The most distinctive residue of the site was a tryptophan, set just ahead of a proline in a loop beside a largely nonpolar stretch of β-strands. It belonged to the target, a bacterial Zn-ribbon domain-containing OB-fold protein.

Target sequence: MADTATTEYTKPLPNREDPQYAPFWEAAKGHRLVMQRCTQCAHIRWPANPVCTECLAPGFEWAELSGRGELFTWVNFFQGYHPEWAKETPYNVALVKLEEGPVMLTNVTDAADEDLRAGMPMEVWFDDVTDEVAIPKFRPRS

Starting nanobody (VHH) sequence: EVQLVESGGGLVQAGGSLRLSCVASGIGSYLYAPAWYRQPPGNERDWVATIVEDITLYADSVKGRFTVSRDNAKNTLYLQMNSLEPEDTATYYCWDYQREIWGQGTLVTVSS

In silico complex, binder last:
């Protein structure tokens, strides 16, 4: 249920004020996917962490990623919290492996549930859910 | 280096329950997106369940019967398996999507 409002966006917004994630959300407003790259070993990590999860070094930069990956796994939700049965469901929650290495929790759109396959090529798109918030989501890449 | 060790497998009658554990050890062993897979005899490994943050994902064949959970203080991933069927017989493996490493597996046998 946490997706795509038809008339107004009523789902919880991400905590954009969390300093660890503020650059991620700011980049998403500009339709860019960014993650931390360690300045010592070049490892790209997700979720955000003050130290590198590979070499433990503290230095990092926010690096723009290609937005391409492959679908690992997903779950379809056919039933949401309703009193507003009108819309919204079904939706999925998915893991996408980005070509730069990190695995990201996301939603897959623009595909019928029965057409989803593990390993399927994916690309990011940004859902501008409010004037100030865009949420990265994924769709099949041809 | 991080190592994953599964435990809790065994023989159980159909309709029964088991709880599997996967302990991650080593410096930096926190798991972001761990998963359970299973390999039925003579078959390939199939995805079973994943937990990321507070979101749980399940294969259709196990929804409603299996529950994945974790205890981050213990670096332990759990799989509670209820209403077991003979088709659930498999070696169950812990997997870390980020590091792409497997545990050694724990055998679950469900007798009819």
């Amino acid at each position: 249920m946490a997706d795509t409002a038809t008339t107004e966006y009523t789902k919880p917004l991400p905590n954009r004020e969390d300093p660890q994630y503020a650059p991620f959300w700011e980049a998403a407003k500009g339709h860019r996917l960014v993650m931390q790259r360690c300045t010592q070993c070049a490892h790209i990590r997700w979720p955000a962490n003050p130290v590198c999860t590979e070499c433990l070094a503290p230095g990092f930069e926010w690096a723009e990623l290609s937005g391409r990956g492959e679908l690992f796994t997903w779950v379809n939700f056919f039933q949401g919290y309703h009193p507003e049965w009108a819309k919204e469901t079904p939706y999925n929650v998915a893991l996408v492996k980005l070509e730069e290495g990190p695995v990201m929790l996301t939603n897959v759109t623009d595909a019928a549930d029965e057409d989803l396959r593990a390993g399927m090529p994916m690309e990011v798109w940004f859902d501008d859910v409010t004037d100030e918030v865009a949420i990265p989501k994924f769709r099949p890449r041809s | 280096e991080v190592q994953l060790v599964e435990s809790g497998g065994g023989l159980v009658q159909a309709g029964g329950s088991l709880r599997l554990s996967c302990v991650a050890s080593g410096i930096g062993s926190y798991l972001y997106a761990p998963a359970w897979y299973r390999q039925p005899p003579g078959n390939e490994r199939d995805w079973v369940a994943t937990i990321v943050e507070d979101i749980t994902l399940y294969a259709d064949s196990v929804k409603g019967r299996f529950t994945v959970s974790r205890d981050n203080a213990k670096n332990t991933l759990y799989l509670q398996m209820n209403s077991l069927e003979p088709e659930d017989t498999a070696t169950y493996y812990c997997w870390d999507y980020q590091r792409e490493i497997w545990g050694q597996g724990t055998l679950v046998t469900v007798s009819s």

Residues were numbered sequentially along each chain, not by an antibody scheme. All structures and binding effects described here were computed, not measured. Each candidate carried one replacement and was compared with the template, meaning the best design so far. The starting nanobody, which served as the initial template, had no reliable pose on the target.

Computed for Y32F, in the binder's CDR1: weaker binding to the target. The replacement removed the tyrosine hydroxyl and kept the ring. Neither version docked reliably, so no contact could account for the loss, and Y32 stayed.

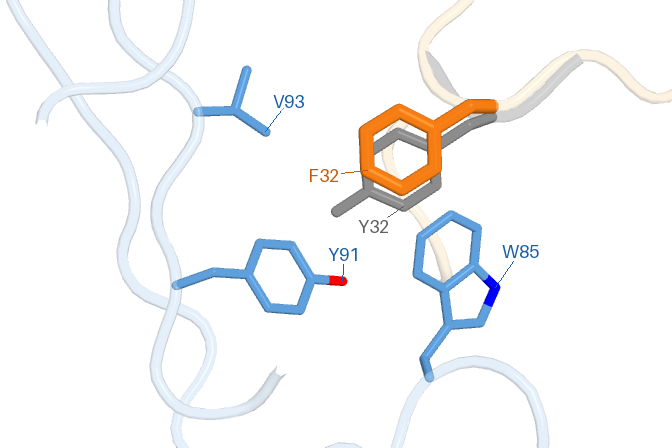
Y32F near target W85, Y91 and V93, with the old binder laid onto the new pose; in close-ups the old side chain is gray, the new one orange and target residues blue. The close-ups each come from a single predicted structure, whose polar contacts are dashed; a bond that most other predictions lack is treated as absent in the text.

Taken on its own, E100Q in CDR3 appeared to disfavor binding in the model. Glutamine kept the length of glutamate but gave up its negative charge. The charge might have mattered, though the placement remained too uncertain to identify a partner. The template kept E100.

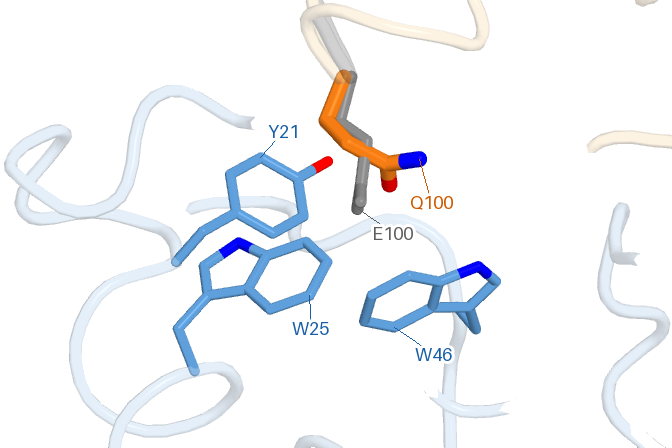
E100Q near target Y21, W25 and W46, with the old binder overlaid on the new pose.

The predicted effect of Y32I on binding was negative. A branched aliphatic side chain took the place of the flat CDR1 ring without settling the nanobody on the target, and the candidate was dropped.

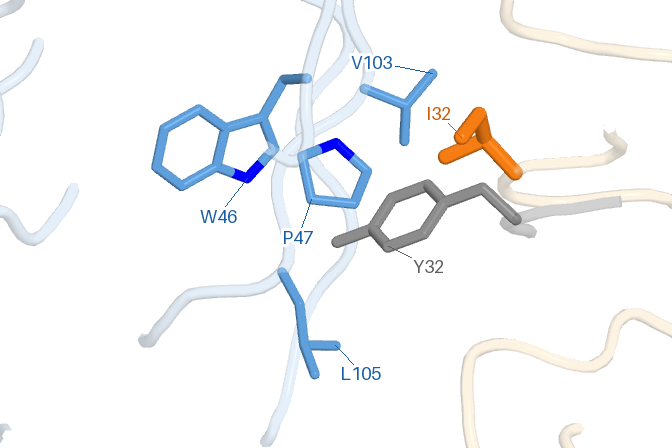
Y32I with target W46, P47, V103 and L105.

For the L57A variant, in CDR2, predicted binding stayed about the same. Cutting leucine back to a methyl group removed most of a nonpolar side chain. With no defined interface on either side of the comparison, this tolerance said little about the position, and L57 was retained.

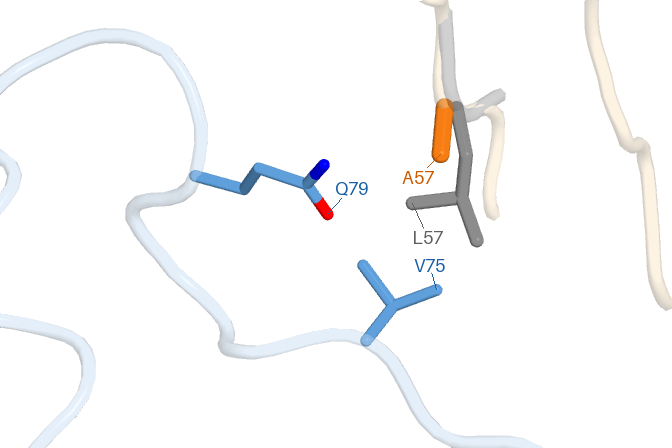
L57A near target V75 and Q79, with the old binder overlaid on the new pose.

Carrying A33G, the binder was expected to bind the target less readily. Glycine allows more backbone freedom than alanine and might have loosened CDR1, but there was no trustworthy pose against which to check that idea. A33 stayed.

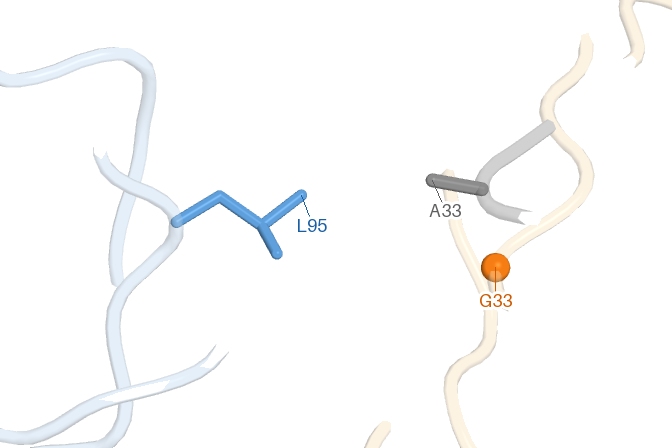
A33G with target L95.

The Y32D replacement compromised predicted affinity for the target. It exchanged a large CDR1 aromatic for a short, charged side chain, which is costly to bury. The docking remained unresolved and the candidate was set aside.

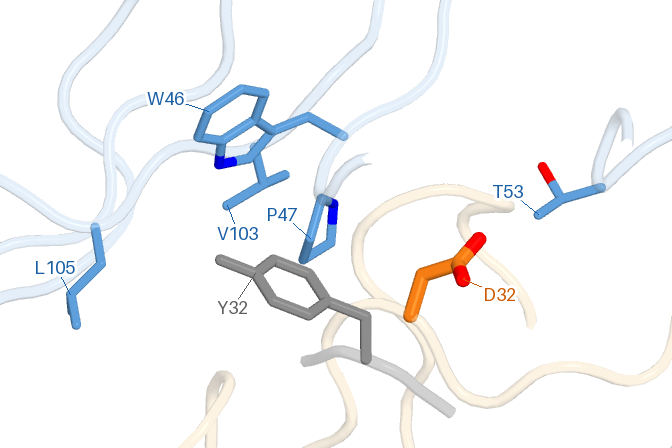
Y32D with target W46, P47, T53, V103 and L105.

Computed for Y32E: weaker binding to the target. Holding the carboxylate one methylene farther out produced no dependable pose either. On this template, tyrosine had outperformed aromatic, aliphatic and acidic substitutes alike, so charge alone could not explain the pattern. Y32 remained.

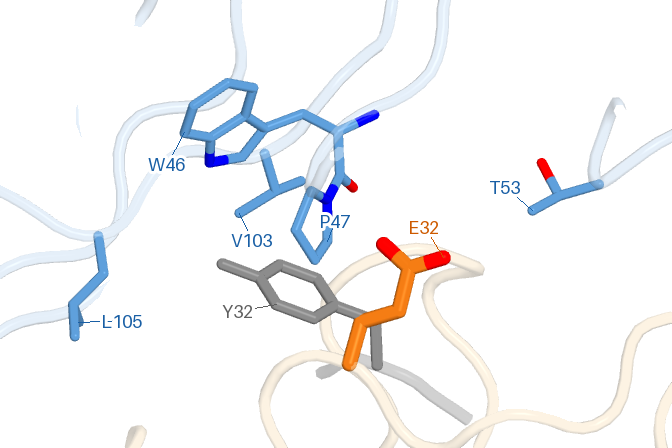
Y32E with target W46, P47, T53, V103 and L105.

By itself, V52D in CDR2 was predicted to disfavor binding. A small hydrophobic side chain became an acid of similar size that prefers water. That might have hindered nonpolar packing, but the binder's position was still uncertain, and the template kept V52.

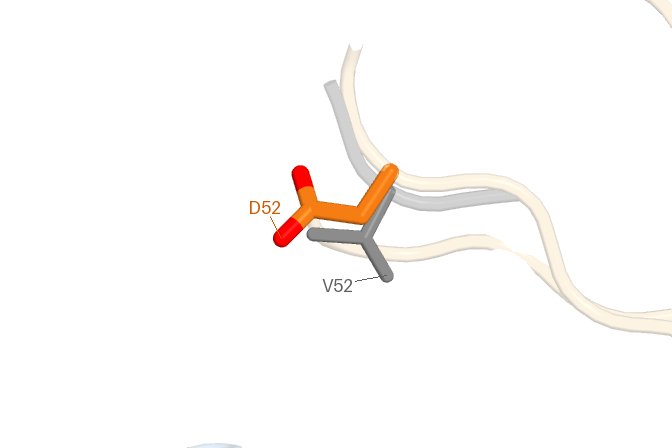
V52D, with the old binder overlaid on the new pose and no target residue close enough to be drawn.

The modelled effect of Q98F, in CDR3, was negative. Phenylalanine offered more nonpolar surface at the price of an amide able to donate and accept hydrogen bonds. No credible interface emerged to explain the result, and Q98 stayed.

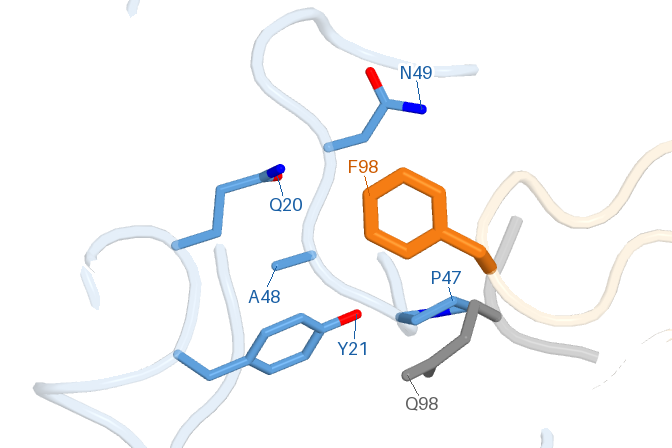
Q98F near target Q20, Y21, P47, A48 and N49, with the old binder overlaid on the new pose.

For the E100L variant, computed binding deteriorated. Like glutamine, leucine removed the charge from this CDR3 position, so both results were consistent with a useful acid there. Without a settled pose this was only an inference. The starting sequence remained the template.

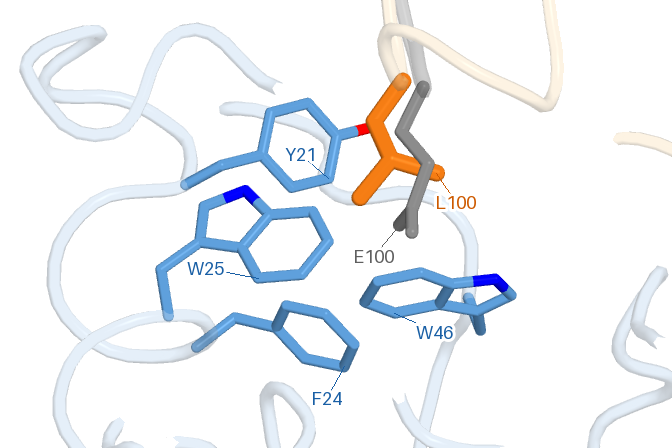
E100L near target Y21, F24, W25 and W46, with the old binder overlaid on the new pose.

With G28I in CDR1, the binder was predicted to bind the target more readily. A well-defined pose appeared, in which the new isoleucine rested against T53 in a target loop. Glycine had offered no side chain, whereas isoleucine supplied a nonpolar surface suited to threonine, which carries a methyl group. Its branching might also have restrained CDR1. This candidate became the template.

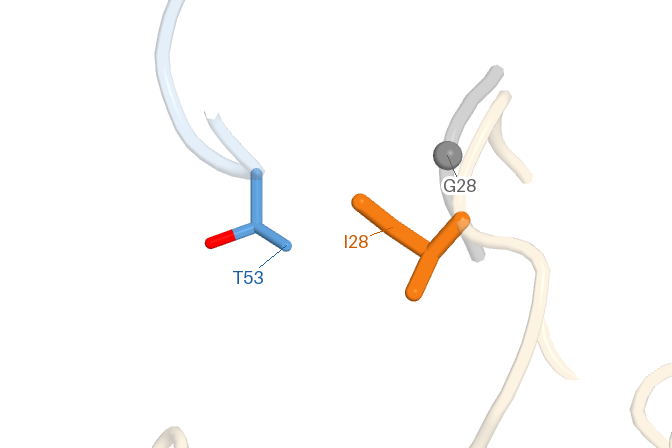
G28I with target T53.

The L57F replacement, in CDR2, boosted predicted affinity. Leucine had touched target V75, F77 and V93. The pose shifted, and phenylalanine left F77, kept V75 and V93, and reached T73, W74 and L105. A broad, nonpolar ring plausibly covered this face of the strands better than leucine could.

The shift also brought the binder's framework W47 against target F72 and T73, and binder E53 against target L105. In exchange, binder Y32 and Q98 lost their hydrogen bonds to the backbone of target L105 and V103, respectively, and binder Y97 left target L95. The wider packing seemed to outweigh those losses, and the template became G28I/L57F.

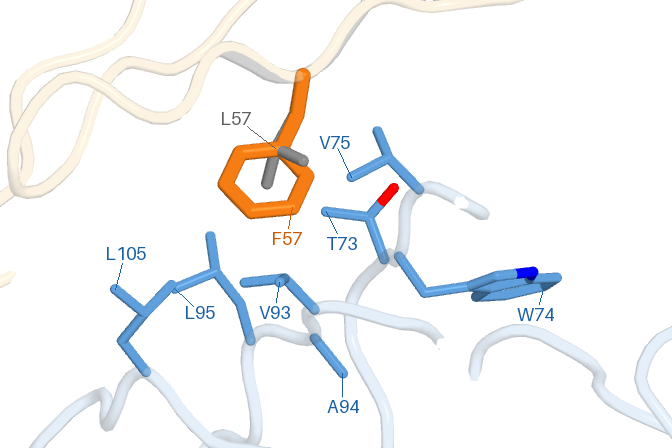
L57F with target T73, W74, V75, V93, A94, L95 and L105, the old binder overlaid on the new pose.

Computed for I55V, in CDR2: essentially unaltered binding to the target. Valine, shorter by one carbon, lay against target V93 just as isoleucine had, which suggested that either branched side chain sufficed. Elsewhere, binder Q98 gained a hydrogen bond to the backbone of target P47, while binder I27 lost touch with target L56. The template kept I55.

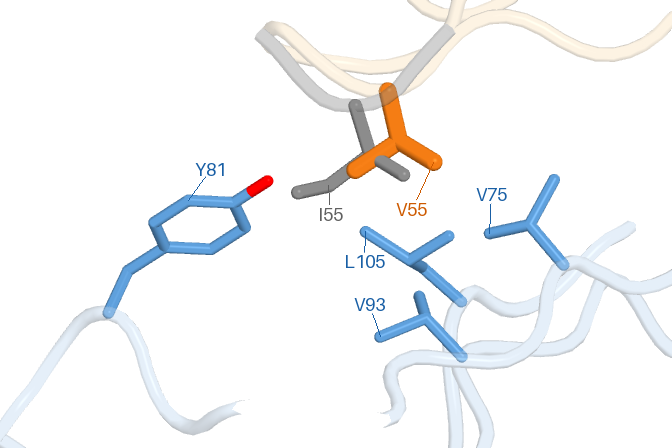
I55V with target V75, Y81, V93 and L105.

Taken on its own, F57Y appeared to disfavor binding strongly in the model. Phenylalanine had lain across target T73, W74, V75, V93 and L105, but in a shifted pose tyrosine touched only F77 and V93. Binder W47 came away from target F72 and T73, and binder V52 from target L95. Binder Y32 gained hydrogen bonds to target W46 and the L105 backbone, along with contact with M104, yet these did not compensate.

The only chemical difference was a hydroxyl. The likely reading was that the patch occupied by phenylalanine had neither room nor a polar partner for it, so the whole binder moved. F57 was kept.

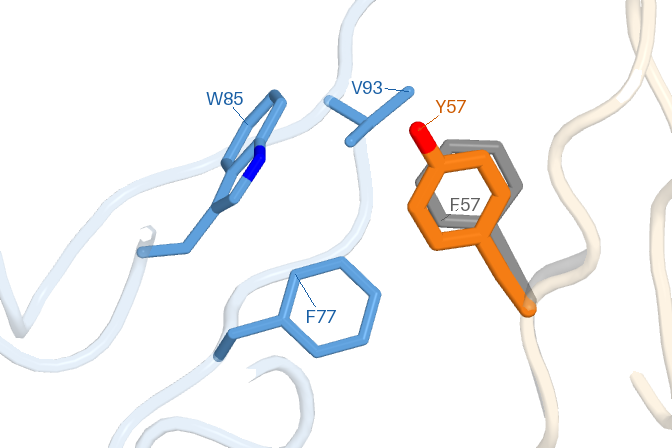
F57Y with target F77, W85 and V93, the old binder overlaid on the new pose.

The predicted effect of Y97H, in CDR3, was strongly positive. Histidine sat against target F72 and V103, as tyrosine had, so its own partners did not explain the gain. The visible change was next door, where binder Q98 left target T53, settled against P102 and V103, and recovered its hydrogen bond to the V103 backbone. The smaller ring might have let CDR3 fit closer to that strand. The template became G28I/L57F/Y97H.

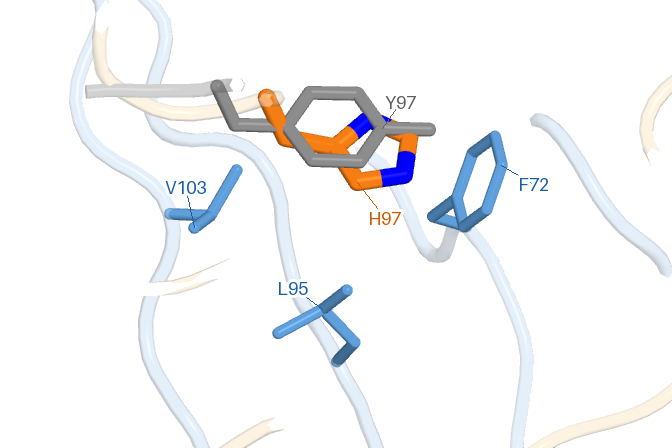
Y97H with target F72, L95 and V103.

For the Y32P variant, in CDR1, predicted binding improved. Tyrosine had contacted target W46, P47 and V103, whereas proline kept only P47. Binder T50 and F57 both gained contact with target L95, while binder Q98 lost its hydrogen bond to the target W46 backbone and its contact with P102.

Proline's compact ring and restricted backbone might have shaped CDR1 so that CDR2 sat closer to the strands. The other replacements at position 32 had been tested on a template with no reliable pose, so they could not show whether proline was special or the context had changed. Y32P was carried forward.

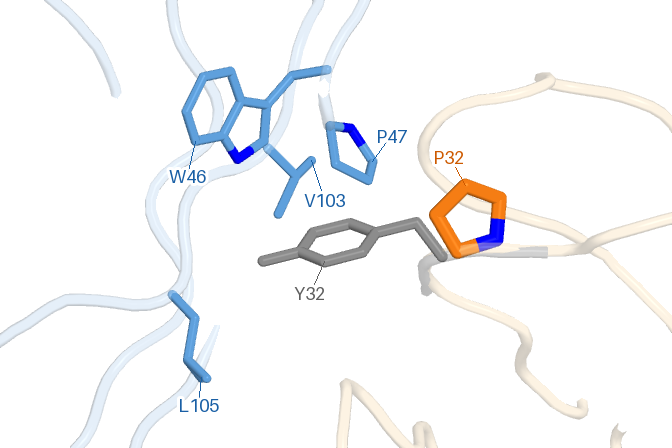
Y32P with target W46, P47, V103 and L105.

The best design overall was G28I/Y32P/L57F/Y97H, with a confidently modelled interface and far better predicted binding than the start.

Final sequence: EVQLVESGGGLVQAGGSLRLSCVASGIISYLPAPAWYRQPPGNERDWVATIVEDITFYADSVKGRFTVSRDNAKNTLYLQMNSLEPEDTATYYCWDHQREIWGQGTLVTVSS

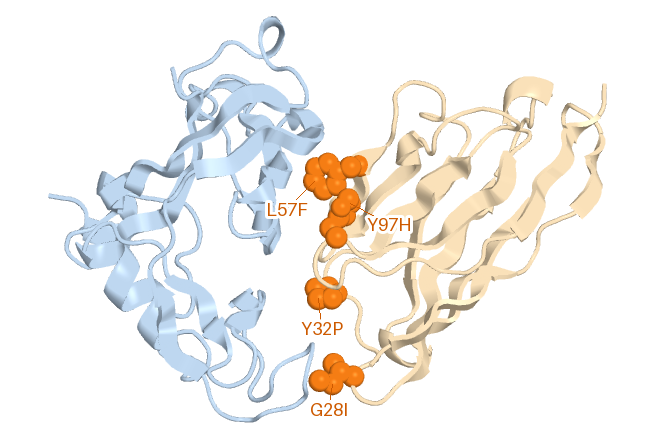
The whole final complex, with the target pale blue, the binder pale orange and the side chains that differ from the start shown as orange spheres.

Taken together, the predictions favored a binder that covered the target's strands with nonpolar side chains. At the center, binder position 57 called for a plain aromatic ring, spanning target T73, W74, V75, V93, L95 and L105. Around it, binder W47 met target F72 and T73, binder T50, V52 and E53 covered target L95 and L105 between them, and either isoleucine or valine at binder position 55 served against target V93. The target's loops suited aliphatic CDR1 residues, with binder I28 on target T53 and L56, binder I27 on target L56, and binder P32 on target P47.

In CDR3, the predictions preferred histidine to tyrosine against target F72 and V103, followed by polar residues. Binder Q98 and R99 hydrogen-bonded to the backbone of target V103 and T53, respectively, and binder E100 formed a salt bridge with target K97. The clearest things to avoid were a hydroxyl on the ring at binder position 57 and a bare glycine at 28. More tentatively, since those candidates lacked reliable poses, the predictions also argued against acids at binder positions 32 and 52, glycine at 33, phenylalanine at 98 and loss of the negative charge at 100.